Designing a nanobody against Ureaplasma diversum ribonuclease P protein

The target, the protein component of ribonuclease P: MAKFSSLKKNEQIIEVIKKQNRVHSRDFSIYYLANQTQGLRLAISVAKKYFKKATQRNRNKRLIKAALIALDFSLNNFDLVIVLKPSFTDGDFLVLCHHLHKAIKKIISNQSTKQTKVLNHEVRKE

The starting nanobody: EVQLVESGGGLVQAGGSLRLSCVASGIISDDNIMAWYRQPPGNERDWVATIGDDVKIYADSVKGRFTVSRDNAKNTLYLQMNSLEPEDTATYYCWDFDDEIWGQGTLVTVSS

Backbone model:
């Protein structure tokens, strides 16, 4: 089974980013949104104004996907939109894996915190 | 270093119209995603509209009344607001996806 699939349509990407749920790393950000049943879906945004060559943009997308495949993490049923910052380079792959893993751990932690806040909110209304 | 500056807010009677502008200090490309949000007094910031490559998406509360557009030659994002209601009273912010920045906001007040 593939670890993740693509977010294909602009409307799906916009649904993720409009909620403004995101984590930051040195060279990228990850916007995330739970999708309940559709597995892990991924879009990688590589802005043309900062990454001028199509071959560069495609290589950077492949590098992010390779890092996610190499990592061991338990995040499922989320849509992710990864935004490469202008500072991103195709330098040390192990450094990229480390930063991506930290970002994913933050997403998992934020999801647990939101579940706790939802339960507390419902109790307080009583 | 990119900055966003909103303008065009003000006081308007219910049923009226306003056009908001958001000028970016950097280049806006067709594939960038930009958005309008609003923060009603005493409330959280709510999503209003998003414009991307060949797509415009609106919150249900503004569909049919608001239109988002942009002029990339002028580095400007617009929000045309028609049939304004008192519930549209808010500070309106623009947001740029590529640079992940907010403007400082422009206040819109809709009176009864």
């Amino acid at each position: 089974m593939a670890k993740f699939s693509s977010l294909k349509k602009n409307e799906q990407i916009i649904e993720v980013i409009k909620k403004q749920n995101r984590v930051h790393s040195r060279d990228f950000s990850i916007y995330y949104l739970a999708n309940q049943t559709q597995g892990l879906r991924l879009a990688i945004s590589v802005a043309k104004k900062y990454f001028k060559k199509a071959t560069q943009r495609n290589r950077n997308k492949r590098l992010i996907k390779a890092a996610l495949i190499a990592l061991d993490f338990s995040l499922n049923n989320f849509d992710l939109v990864i935004v490469l910052k202008p500072s991103f380079t195709d330098g040390d792959f192990l450094v990229l894996c480390h930063h991506l893993h930290k970002a994913i751990k933050k997403i998992i932690s934020n999801q647990s915190t939101k579940q706790t806040k939802v339960l507390n909110h419902e109790v307080r209304k009583e | 270093e990119v900055q966003l500056v909103e303008s065009g807010g003000g006081l308007v009677q219910a049923g009226g119209s306003l056009r908001l502008s958001c000028v970016a200090s950097g280049i806006i490309s067709d594939d960038n995603i930009m958005a309008w949000y609003r923060q009603p007094p005493g409330n959280e910031r709510d999503w209003v509209a998003t414009i991307g490559d060949d797509v415009k998406i609106y919150a249900d509360s503004v569909k049919g009344r608001f239109t988002v557009s942009r002029d990339n030659a002028k580095n400007t994002l617009y929000l045309q607001m028609n049939s304004l209601e008192p519930e549209d009273t808010a500070t309106y912010y623009c947001w740029d996806f590529d640079d992940e920045i907010w403007g400082q906001g422009t206040l819109v007040t809709v009176s009864s």

The target site spans a helix from N10 to K18, strands carrying R22, Y31 and V83, and loops at Q20 and V46 to Y50. The nanobody meets the helix with CDR1, CDR2 and its framework, while CDR3 reaches the strands and K49 loop. Numbering is sequential along each chain, not by an antibody scheme. All structures and binding changes here are predicted, not measured. Each step mutates the current lead, initially the starting nanobody.

Q: Does I27Q with F97W cost us any binding?

A: Yes, predicted binding falls sharply. Binder F97 rested against target I17, Y31, S45 and V83, and binder I27 made a backbone hydrogen bond to target K49. Tryptophan may be too bulky here, but the variant has no reliable pose to inspect.

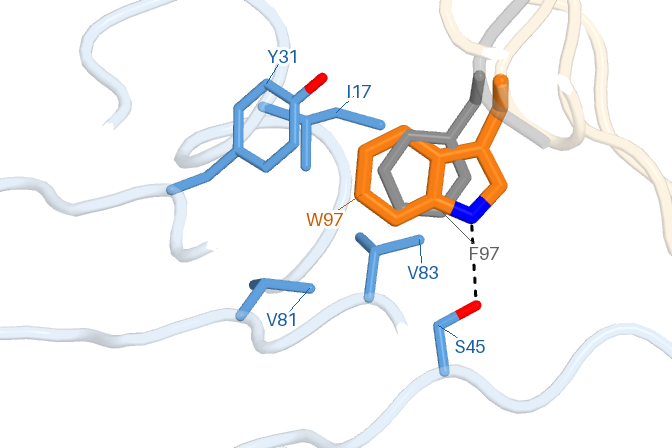
F97W near target I17, Y31 and V83, with the old side chain gray, the new one orange and target residues blue. These views use one predicted model apiece and draw its polar contacts as dashes; the discussion ignores those that don't recur across predictions.

Q: Is D98G, D99S and E100H together positive, negative or null for affinity?

A: Strongly negative, the prediction says. The mutations remove the acids behind the salt bridges from binder D99 to target K49 and binder E100 to target R22, which may be why no convincing complex emerges.

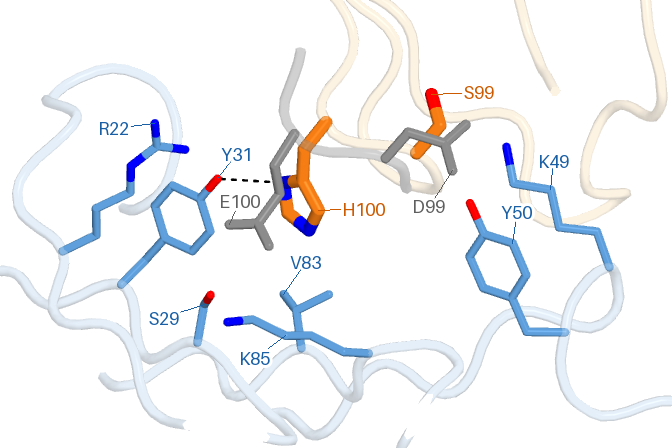
E100H and D99S near target R22, K49 and Y50.

Q: How does binding shift, if at all, with W95H and F97M?

A: Modelled binding shifts far downward. Binder W95 leaned on target Q20, and binder F97 covered the nonpolar patch around target Y31. A smaller ring and a flexible chain may fit these surfaces poorly, though their placement is uncertain.

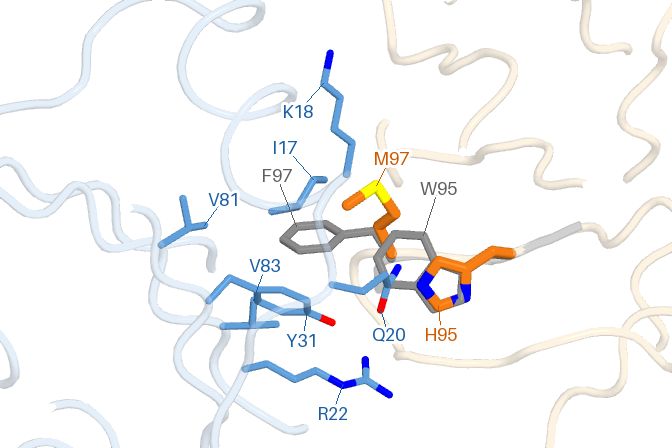
F97M and W95H, laid onto the current lead's pose, near target I17, Q20 and Y31.

Q: What happens when the binder carries D53G, I57V and E100R?

A: Binding is expected to deteriorate badly. No dependable pose results, but arginine replaces the acid paired with target R22, so charge repulsion is a plausible contributor.

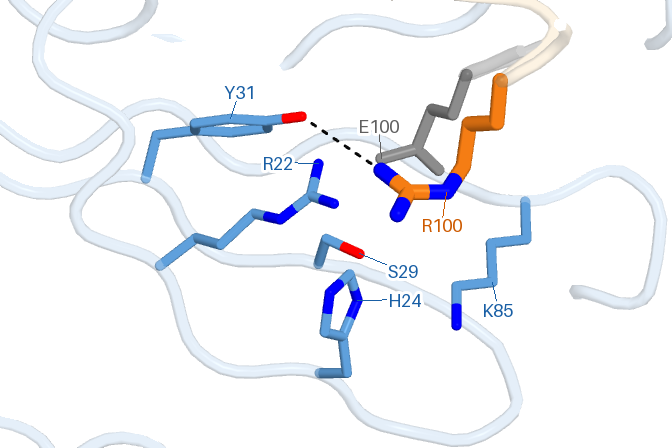
E100R near target R22, H24 and Y31.

Q: Is the I57V, D98E, E100V variant likely to gain or lose affinity?

A: It is predicted to lose a great deal. Valine cannot keep binder E100's salt bridge or its hydrogen bonds to target S29 and Y31. That loss is only a suspect, since the complex is uncertain.

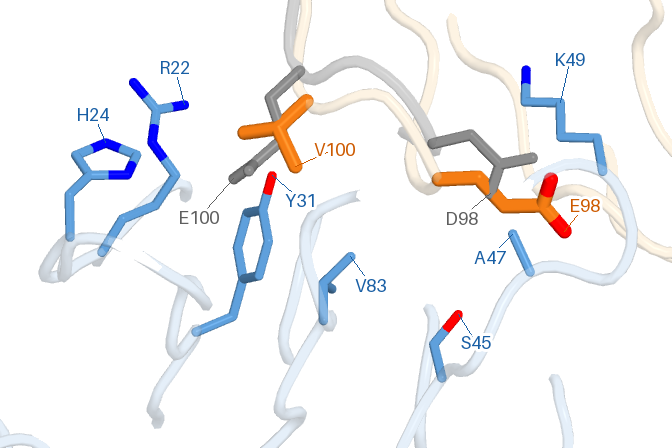
E100V and D98E near target R22, Y31 and K49.

Q: Is I57T with D98G better, worse or a tie?

A: Worse, by prediction. Binder I57 lay against target E11 and I14, whereas threonine only grazes I14. Binder position 98 makes little contact either way, so reduced helix packing may be responsible, though glycine could also loosen CDR3.

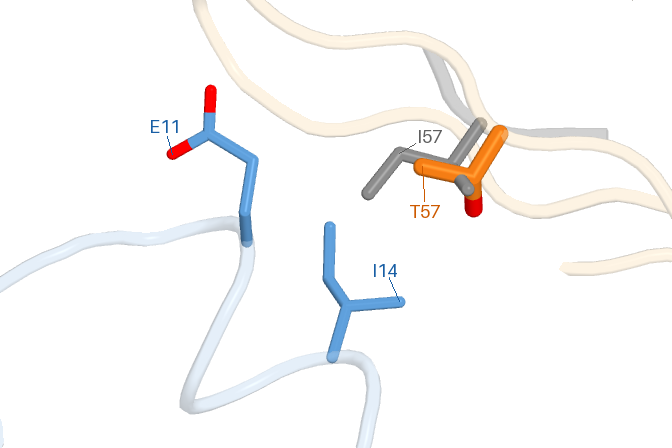
I57T beside target E11 and I14.

Q: Does combining D53E, F97L and E100D cost us any binding?

A: No, predicted binding rises, and all three mutations enter the current lead. Binder L97 still covers target I17, Y31 and V83, D100 keeps the bridge to target R22, and E53 skims target N10 and K48. Elsewhere, binder D31 gains a hydrogen bond to target K48's backbone, binder V55 moves from target E11 to N10, and binder I33 leaves target I14. The shorter CDR3 side chains may let the nanobody settle differently.

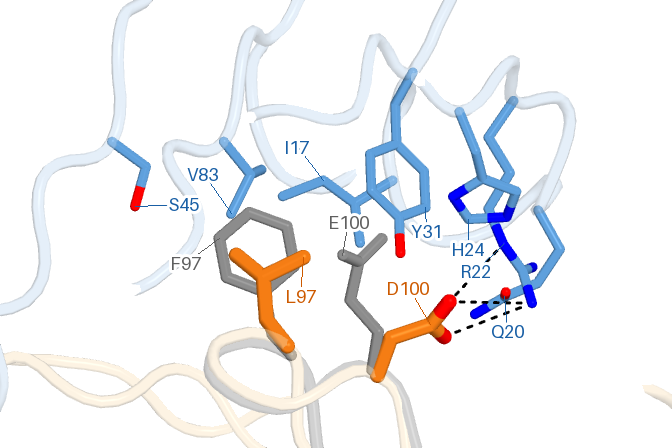
F97L and E100D near target I17, R22 and Y31.

Q: How does the S29V, I57F, D100I variant rate for affinity: positive, negative or null?

A: Strongly negative, as computed. It cannot be placed reliably. Binder S29 had no steady partner, so likelier causes are losing the bridge to target R22 or crowding target E11 and I14 with phenylalanine.

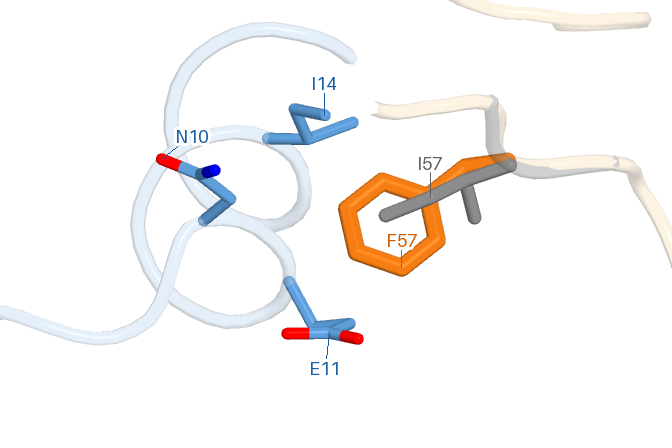
I57F, laid onto the current lead's pose, near target N10, E11 and I14.

Q: Can you tell me how binding shifts with D31I, E53K and L97M?

A: The prediction shifts steeply downward. Binder I31 loses the hydrogen bond to target K48, and binder M97 loses contact with target Y31. Binder K53 makes a backbone hydrogen bond to target N10, but its positive charge may suit this lysine-rich site poorly.

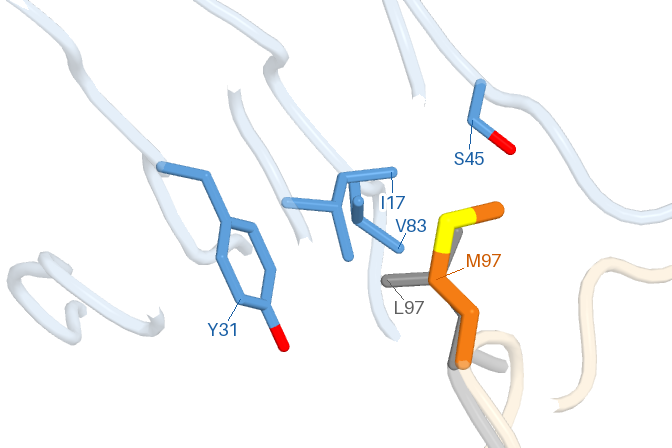
L97M near target I17, Y31 and V83.

Q: What happens to binding with S29E, E53W and W95N?

A: It is predicted to deteriorate severely. In the current lead, binder W95 spans target I17, Q20 and Y31. Small, polar asparagine probably cannot replace that broad ring, although there is no trustworthy pose to confirm it.

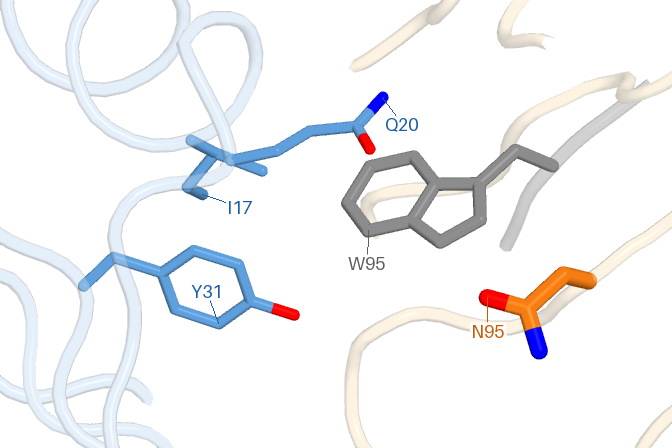
W95N near target I17, Q20 and Y31.

Q: Should we expect V55T with D98Q to gain or lose affinity?

A: A gain is predicted, and both mutations join the current lead. Threonine is shaped like valine and keeps its contacts with target N10 and I14, while adding a hydrogen bond to N10. Binder Q98 stays against target A47 but leaves K49. Either mutation could be responsible.

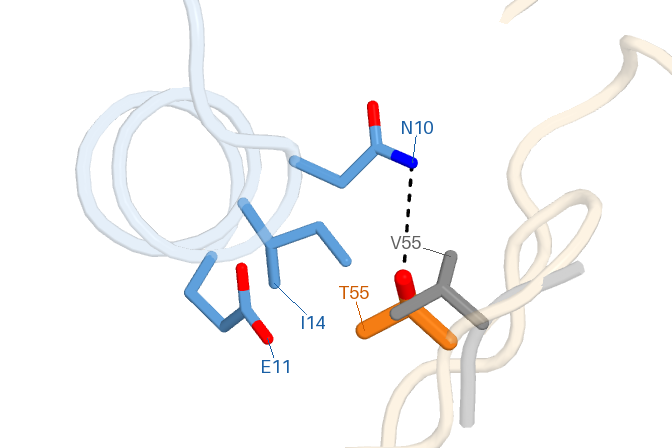
V55T beside target N10, E11 and I14.

Q: Which tag fits T55V with L97F: better, worse or tie?

A: A predicted tie, so the current lead stays. Binder V55 gives up the hydrogen bond to target N10 but touches E11, while binder F97 adds target S45. The mutations may each matter little, or they may cancel.

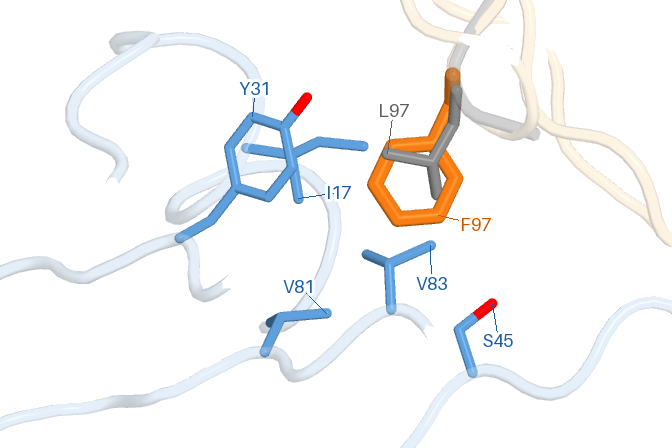
L97F near target Y31, S45 and V83.

Q: Do I27L, L97F and D100L cost us any binding?

A: Yes, much of the modelled binding is lost. Binder L27, like its predecessor, only brushes target K49, and L97F was just part of a tie. That points toward binder L100, which lies against target Y31 but cannot pair with R22.

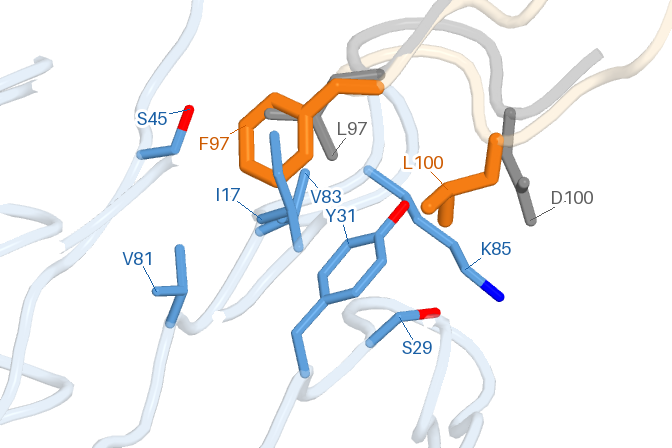
L97F and D100L near target I17, Y31 and V83.

Q: Is I33L with D100F positive, negative or null for affinity?

A: Strongly negative in the prediction. Binder L33 reaches target I14, and binder F100 spreads over target R22, S29, Y31, V83 and K85. Even with new polar contacts elsewhere in CDR3, this packing apparently cannot replace the bridge to target R22.

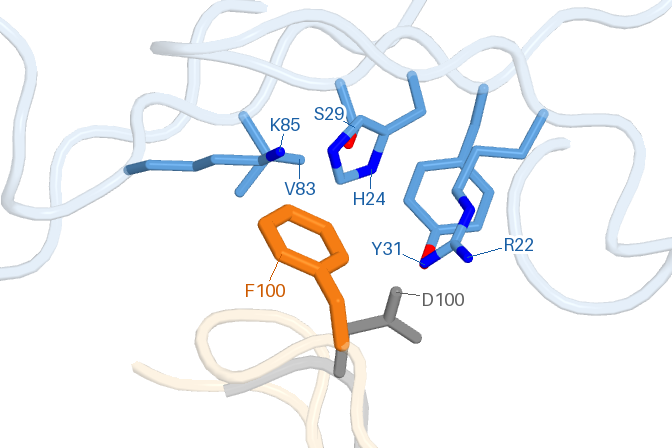
D100F near target R22, Y31 and K85.

Q: Which way does binding shift, if at all, with I57L, L97G and D99E?

A: Computed binding shifts far downward. Binder L57 and E99 preserve their predecessors' contacts, but glycine has no side chain to cover target I17, Y31 and V83. That vacated patch is the likeliest cause.

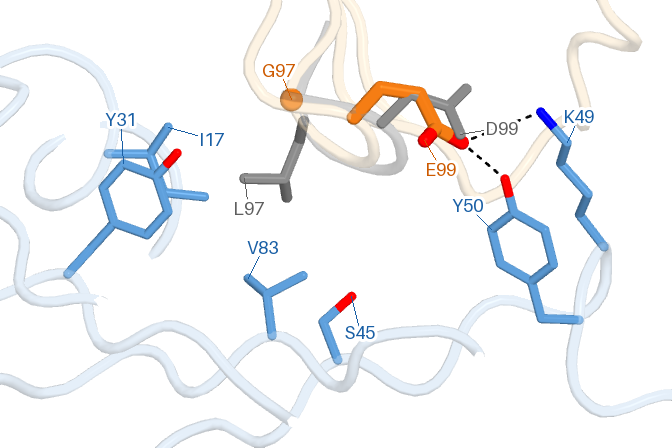
D99E and L97G near target Y31, K49, Y50 and V83.

Q: What happens when the binder carries G52M and I57V?

A: Predicted binding improves, and this becomes the current lead. Binder G52 had no lasting contact, whereas methionine lies along target N10, I13 and I14. Binder V57 keeps target I14 but loses E11, and binder E53 gains a hydrogen bond to target N10. The added helix coverage plausibly helps, though neither mutation is tested alone.

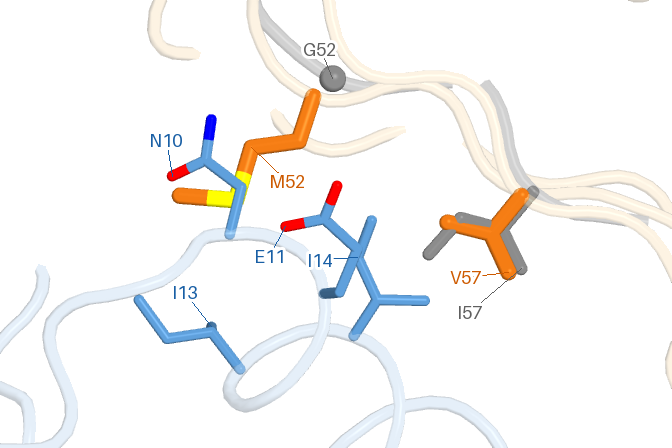
I57V and G52M near target N10, E11, I13 and I14.

The best design carries G52M, D53E, V55T, I57V, F97L, D98Q and E100D, and is predicted to bind far better than the start: EVQLVESGGGLVQAGGSLRLSCVASGIISDDNIMAWYRQPPGNERDWVATIMEDTKVYADSVKGRFTVSRDNAKNTLYLQMNSLEPEDTATYYCWDLQDDIWGQGTLVTVSS

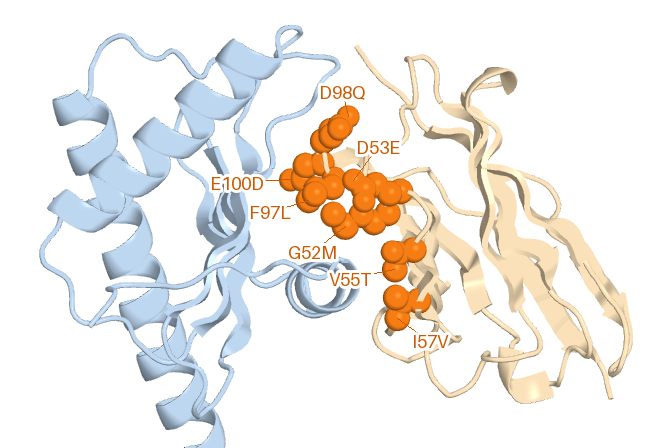
The final complex, with the target pale blue, the binder pale orange and mutated side chains as orange spheres.

The predictions favor acids facing this target's basic residues: aspartate or glutamate at binder position 100 for target R22, and binder D99 for target K49 and Y50, with binder D31 bonding to target K48's backbone. They favor leucine or phenylalanine at binder position 97 over target I17, Y31 and V83, with binder W95 alongside. Along the target helix, the preferred design offers nonpolar M52 and V57, plus E53 and T55 to hydrogen-bond with target N10. Binder framework residues Y37, W47 and W102, never varied, cover target K18 and Q20.

Because mutations come in groups, these preferences are inferences. The predictions argue against tryptophan, methionine or glycine at binder position 97, against a smaller polar residue at 95, and most consistently against giving up the acid at 100, even for extra packing.